# Nanobody design against a dioxygenase ferredoxin subunit

The target was the ferredoxin subunit of bifunctional 3-phenylpropionate/cinnamic acid dioxygenase from Pseudomonadota.

Target sequence: MTDETLGPGWERAAALDDVPEGEVAGVQVGGQPVALYKVEGELYATHDICSHEHAHLSEGYLDGCEIECPLHQARFDIRTGQAMCKPATGPVAVYPVRIVGQDIFINLTPAA

Starting nanobody, numbered sequentially along the chain: EVQLVESGGGLVQAGGSLRLSCVASGITISLFAMAWYRQPPGNERDWVATINGERIFYADSVKGRFTVSRDNAKNTLYLQMNSLEPEDTATYYCWDNFRQIWGQGTLVTVSS

Predicted complex (target, then binder):
């Protein structure tokens, strides 16, 4: 953690410019696969694995704030994680996001 | 062990109000996405509202009538429900998105 104002559990995920507007990018943060999204200048983060460990949401199709899994066509809201349609059966994890300077930080570790 | 316990449900006349509570134990809820879902009798579980960091999102059907808030000192998520309609009748569930854990649910019945 390089910014004391963020507190425990915050990790740098990517540079802001690594995530183009209207696109999704897959990154590894603390050994976990994470999808980062930029929509209308706002950043969002979800777990990158769609349902069955063989597909990455970051390789899917982003339409507004909905991400479609490339393998199963399940769709999720990137802001809330909610499943929008079948075959998705439950929400995907979403993570807190902060921008500090030119860097995107996410939190994957709840305070004890 | 992480637990979520909802309360505040009951029978209410249309036009009335209720406040639901979700008390979390074993976790700190201040940063990570929490949500309310509801399951009408005989139907699938529907998303109601999500708080993710400082951003709050509502389903169109409840926008303007329901308010989510979080009391960090009590480690409690709230759902204030105003102008209740018979269509709001459901079991309401608290959801910890990060840990993918449901509460036990609290029943809300709105009579005509």
């Amino acid at each position: 953690m390089t910014d004391e104002t963020l507190g425990p559990g915050w990790e740098r995920a990517a540079a802001l410019d690594d995530v183009p507007e209207g696109e999704v990018a897959g990154v590894q943060v603390g050994g976990q696969p994470v999808a980062l999204y930029k929509v209308e200048g706002e950043l969002y983060a979800t777990h990158d694995i769609c349902s069955h460990e063989h597909a990455h949401l970051s390789e899917g199709y982003l339409d507004g704030c909905e991400i479609e899994c490339p393998l199963h066509q399940a769709r999720f809201d990137i802001r809330t994680g909610q499943a929008m349609c079948k075959p998705a059966t439950g929400p995907v994890a979403v993570y807190p996001v902060r921008i500090v300077g030119q860097d995107i930080f996410i939190n994957l570790t709840p305070a004890a | 062990e992480v637990q979520l316990v909802e309360s505040g449900g009951g029978l209410v006349q249309a036009g009335g109000s209720l406040r639901l509570s979700c008390v979390a134990s074993g976790i700190t809820i201040s940063l990570f996405a929490m949500a309310w879902y509801r399951q009408p009798p005989g139907n699938e579980r529907d998303w109601v509202a999500t708080i993710n960091g400082e951003r709050i999102f509502y389903a169109d059907s409840v926008k303007g009538r329901f308010t989510v808030s979080r009391d960090n000192a009590k480690n409690t998520l709230y759902l204030q429900m105003n102008s209740l309609e018979p269509e709001d009748t459901a079991t309401y569930y608290c959801w910890d998105n990060f840990r993918q854990i449901w509460g036990q649910g609290t029943l809300v019945t709105v009579s005509s």

All structures and binding outcomes here were computed, not measured.

## The CDR2 contacts and their partners

In trial 1, F32Y with N52I probably impaired binding severely relative to the starting design, the first incumbent. The binder's F32 had rested against target P96 and the N107–P110 stretch, while its N52 hydrogen-bonded to the backbone of target R79. Isoleucine cannot make that side-chain bond, but the variant had no reliable predicted placement, so neither mutation could be singled out.

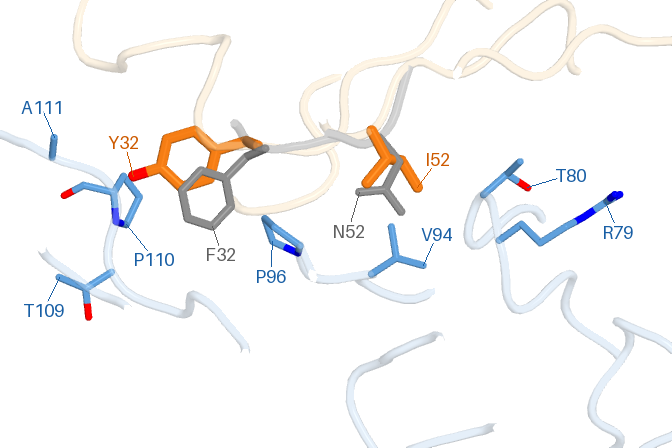
N52I and F32Y overlaid on the incumbent's pose near target R79, P96 and P110, with old side chains gray, new ones orange and target residues blue. Each close-up shows one of several predicted models, with close polar atoms joined by dashes; some don't hold up in repeat predictions, and the text doesn't count them.

With R55A and F57W in trial 2, the binder was predicted to grip the target worse. Its R55 had formed a salt bridge with target E42, hydrogen-bonded to the L43 backbone and leaned on Y44. Alanine, short and uncharged, kept none of this, whereas W57 still met target R79 and T80. Losing the arginine seemed the likelier cause, although binder F32 also lost target L108 and binder W47 lost target T80.

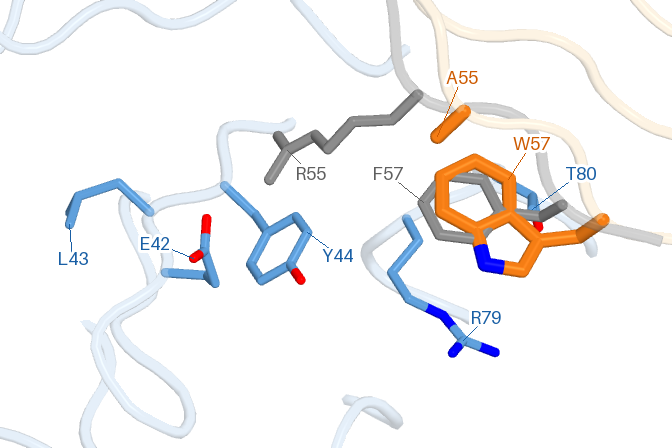
F57W and R55A beside target E42, L43, Y44, R79 and T80.

Trial 3 combined R55W and F57N, and the expected effect on affinity was strongly detrimental. The complex could not be modelled with confidence. Tryptophan offered bulk but no charge for target E42, and asparagine removed the ring that had covered target R79 and T80. Either loss could have mattered.

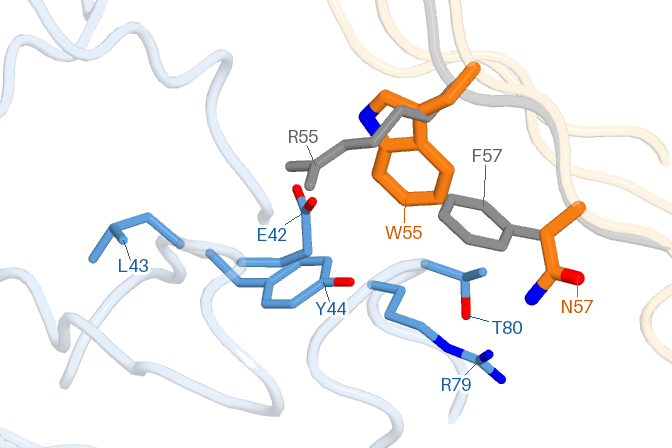
R55W and F57N overlaid on the incumbent's pose near target E42, Y44, R79 and T80.

Predicted affinity for the F57Y and R99K variant of trial 4 fell sharply. Y57 preserved the contacts with target R79 and T80, but K99 did not maintain the arginine's contact with target P110. Binder F32 also came away from target P96, N107 and L108, while binder L31 picked up P110. Two conservative mutations had thus accompanied a rearrangement around CDR1, for reasons the contacts did not reveal.

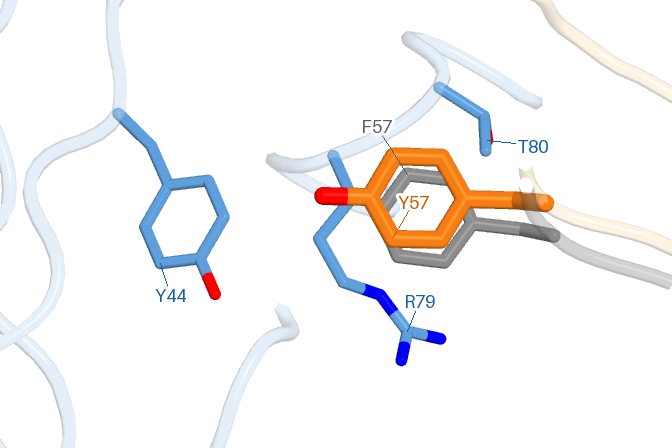
F57Y beside target Y44, R79 and T80.

## CDR1, CDR3 and the target's C-terminal stretch

In trial 5, F32Q with F98L probably made little difference to binding, and the incumbent stayed. Binder Q32 only grazed target T109, giving up the broad footprint of phenylalanine. Binder F98 had lain against target Y95, L108 and P110, whereas leucine merely brushed Y95 and P110. Losing so much contact so cheaply suggested that neither ring was essential.

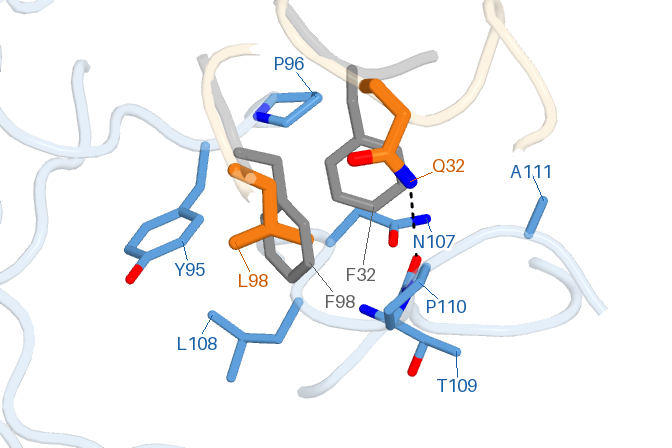
F32Q and F98L near target Y95, P96 and N107–A111.

With F32Q and F98Y in trial 6, the modelled binder gripped the target about the same. Q32 now sat against target P110, a contact that binder residues 98 and 99 both lost. Y98 kept target Y95 and L108 and added a hydrogen bond to the L108 backbone, which tyrosine's hydroxyl allows. The extra bond brought no net gain, and the incumbent was retained.

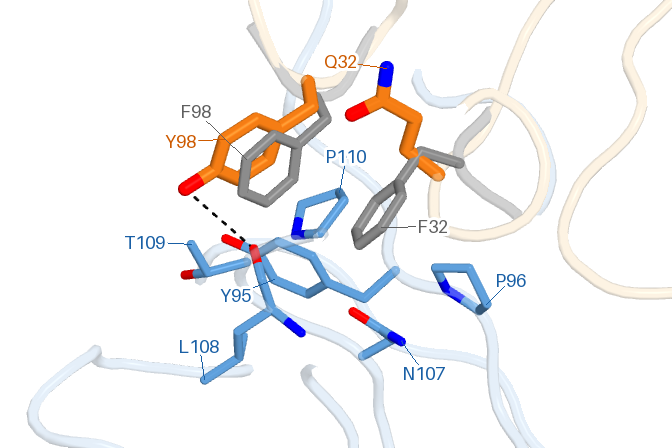
F32Q and F98Y near target Y95, P96, L108 and P110.

Trial 7 paired F32N with N52Y, and the predicted effect on affinity was heavily detrimental. No dependable binding arrangement emerged. Since a polar residue had already been tolerated at binder position 32, suspicion fell more on N52Y, which put a large ring where a small amide had bonded to the target backbone.

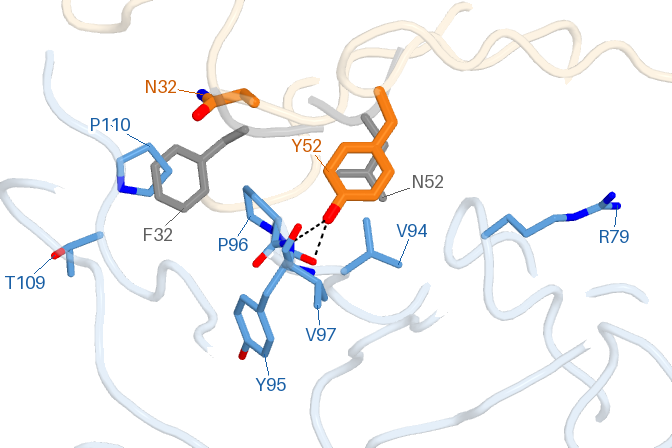
N52Y and F32N near target R79, V94, P96 and P110.

Predicted affinity for trial 8's L31E and R99I variant went down. Binder L31 had nestled against target W10 and P96, a nonpolar patch poorly suited to a carboxylate. The nanobody settled in a different pose, with the backbone of E31 hydrogen-bonded to target Q32, and I99 had no lasting contact to replace the one with target P110. Because the whole binder moved, the loss could not be assigned to one site.

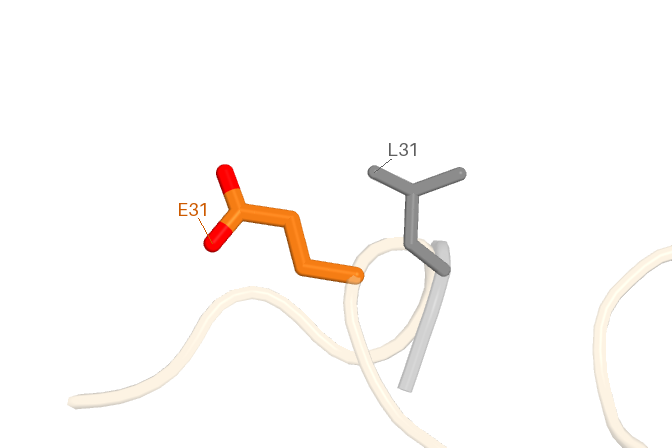
L31E with the old binder overlaid on the new pose, where no target residue is close enough to be drawn.

## The surface around target T80 and V94, and its flanks

In trial 9, F57G with F98H probably weakened binding greatly. The model found no convincing placement. Glycine left no side chain to cover target R79 and T80, and histidine brought a more polar ring to the site by target Y95, L108 and P110. Position 98 had accepted leucine and tyrosine, making the glycine the stronger suspect.

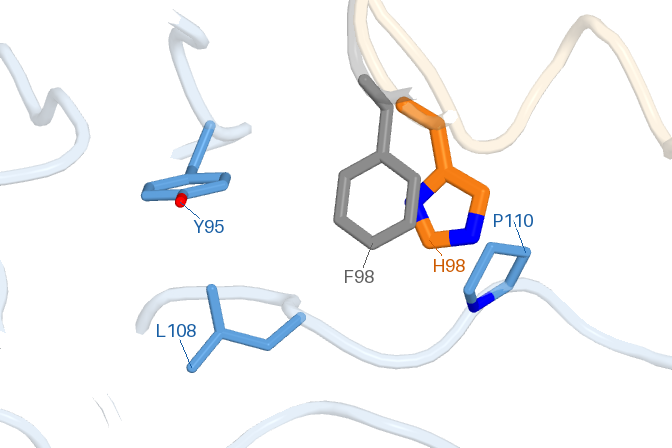
F98H overlaid on the incumbent's pose near target Y95, L108 and P110.

With F57L and N97S in trial 10, the binder was expected to hold the target far less well. Its N97 had hydrogen-bonded to the backbones of target V92 and V94 while touching A93. An amide can both donate and accept hydrogen bonds, and the shorter serine may have been unable to span those partners. However, the pose was uncertain, and position 57 had lost its ring too.

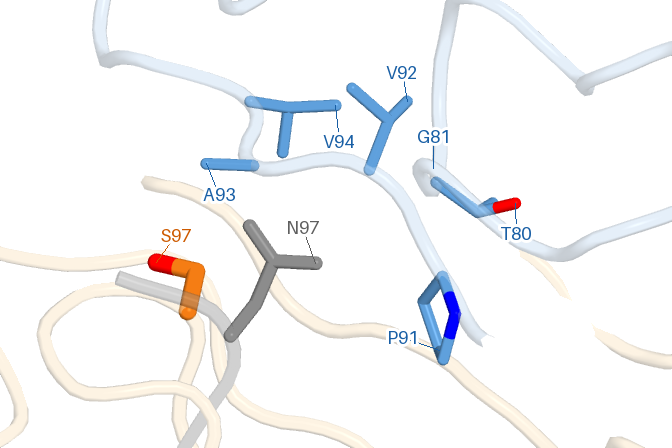
N97S overlaid on the incumbent's pose near target V92, A93 and V94.

Trial 11 introduced T28V and F32L, with essentially no effect on affinity expected. V28 rested against target A111 and A112, which threonine had only skimmed, and binder A33 gained target V94. Meanwhile L32 kept only target P110 from the phenylalanine's footprint. These gains and losses may have cancelled, and neither mutation was carried forward.

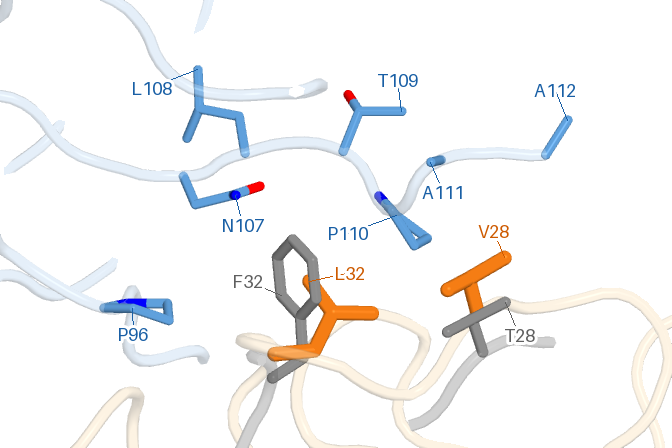
F32L and T28V near target P96 and N107–A112.

Predicted affinity for the F32H and N52I variant in trial 12 dropped steeply. As in trial 1, the isoleucine came with an unresolved binding pose. With position 32 accepting both glutamine and leucine, the repeated result pointed toward a need for the polar side chain of binder N52, though it was never mutated alone.

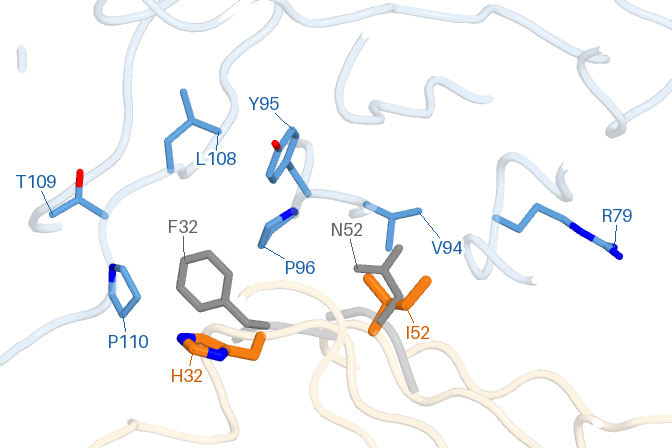
N52I and F32H overlaid on the incumbent's pose near target R79, V94, P96 and P110.

In trial 13, T50N with N97K probably damaged binding badly. Binder T50 had sat against target T80, and asparagine changed both its shape and polarity. Lysine placed a long, charged chain where a compact amide had met the target's V92 and V94 backbones. No trustworthy complex was available to separate these effects.

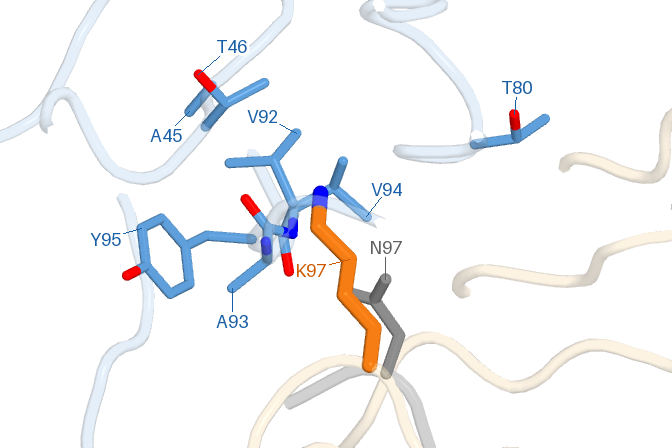
N97K overlaid on the incumbent's pose near target T80 and V92–Y95.

With T28S and T50Q in trial 14, the predicted grip was much weaker. Again the nanobody could not be placed reliably. Binder T28 had made only marginal contact with target A111 and A112, so the likelier problem was the longer glutamine at position 50, which may have crowded target T80.

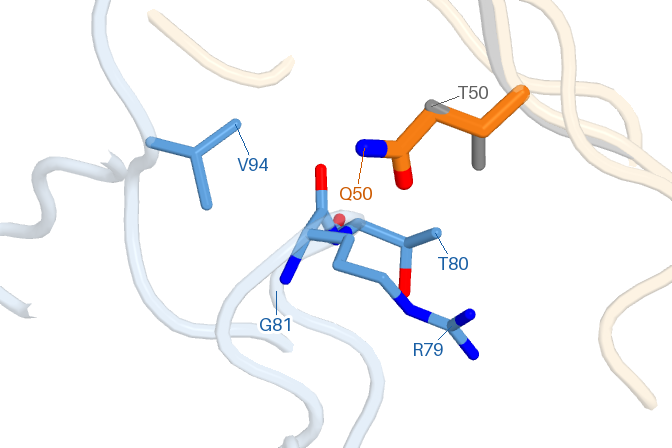
T50Q overlaid on the incumbent's pose near target R79, T80, G81 and V94.

Trial 15 brought together N52G and N97L, and the computed effect on affinity was severely detrimental. Both binder side chains that had bonded to the target backbone at R79, V92 and V94 were gone. Leucine resembles asparagine in size but cannot form its hydrogen bonds, and glycine has no side chain to offer. This chemistry fitted the outcome, although the pose was too uncertain to confirm it.

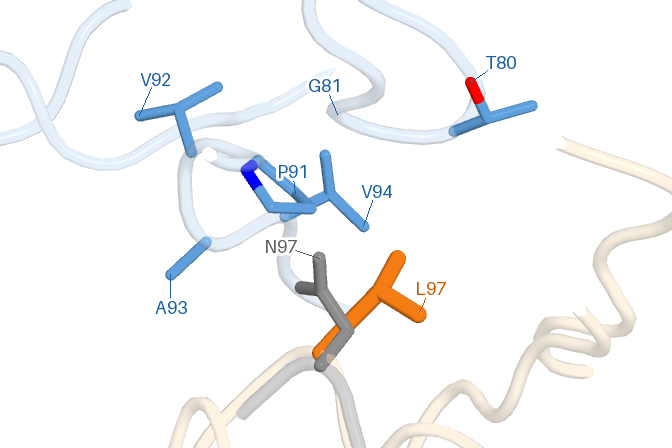
N97L overlaid on the incumbent's pose near target P91, V92, A93 and V94.

## The surroundings of target P96 and Y44

Predicted affinity for trial 16's L31V and F57Y variant went up, and it became the incumbent. The smaller V31 kept target P96 but lost W10, while Y57 still covered target R79 and T80. Binder N52 switched its hydrogen bond from the backbone of target R79 to that of Y95, suggesting a subtle reseating. F57Y had also appeared in the much poorer variant of trial 4, so the partner mutation evidently mattered, but valine was never tested alone.

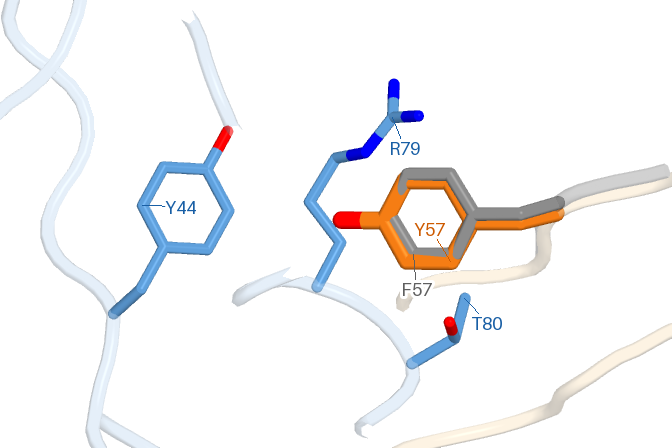
F57Y beside target Y44, R79 and T80.

In trial 17, R55L with N97V probably impaired binding greatly compared with this new incumbent. No credible docking arrangement was found. Two nonpolar side chains could replace neither the salt bridge to target E42 nor the hydrogen bonds to the target's L43, V92 and V94 backbones. The result agreed with every earlier substitution at these binder positions.

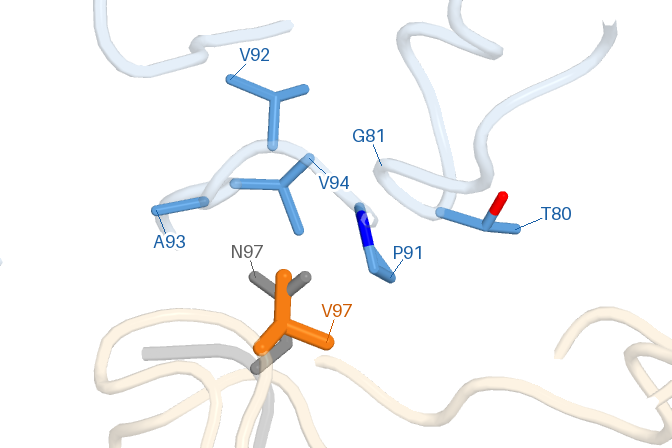
N97V overlaid on the incumbent's pose near target P91, V92, A93 and V94.

With G53D and Y57F in trial 18, the binder was predicted to grip the target better, and it replaced the incumbent. Binder G53 had hardly reached target P96, whereas aspartate formed a salt bridge with target R98. Position 57 returned to phenylalanine with the same target partners, R79 and T80. The new charge pair was therefore the more plausible source of the gain, though the two mutations were not separated.

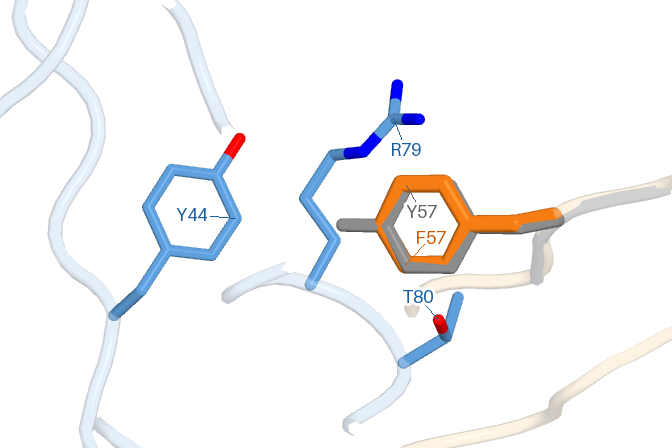
Y57F beside target Y44, R79 and T80.

## The resulting interface

The best design overall came from trial 18: EVQLVESGGGLVQAGGSLRLSCVASGITISVFAMAWYRQPPGNERDWVATINDERIFYADSVKGRFTVSRDNAKNTLYLQMNSLEPEDTATYYCWDNFRQIWGQGTLVTVSS

It differed from the start only by L31V and G53D, yet its predicted binding was far better and its interface was modelled confidently. Binder V31 touched both W10 and P96 on the target. Binder I27 lay against target P110, T28 hydrogen-bonded to the target's A111 backbone, and Q100 to the P91 backbone.

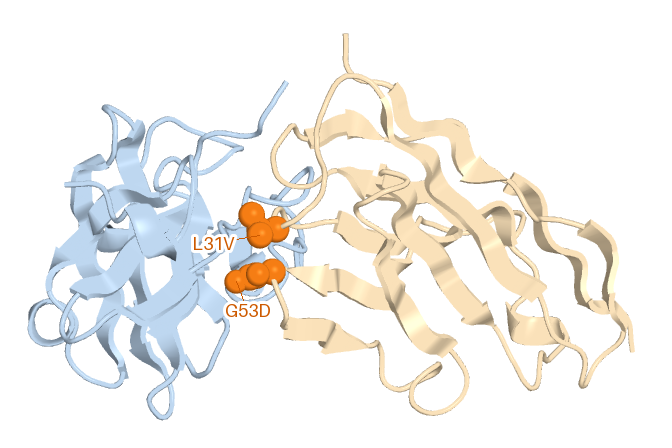
The whole final complex, with the target pale blue, the binder pale orange and side chains that differ from the start as orange spheres.

## What the predictions favor against this target

The predictions favored a polar core flanked by complementary charges. On the binder, that meant N97 for the target's V92 and V94 backbones, N52 for the backbone at Y95 or R79, R55 for target E42, and D53 for target R98. Every variant that replaced N52, R55 or N97 fared worse, although each carried a second mutation.

Around that core, they favored phenylalanine or tyrosine at binder position 57 over target R79 and T80, a compact threonine at 50 beside target T80, and a small hydrophobic residue at 31 against target W10 and P96. Binder W47 and W95 covered target T80/Q82 and P91, respectively, but went untested. Positions 28, 32 and 98, facing the target's C-terminal stretch, appeared more forgiving.

The changes to avoid, on these predictions, were removing the two asparagines or R55, enlarging position 50 and stripping the ring from position 57. More tentatively, they also argued against placing an acid at binder position 31 or replacing binder R99.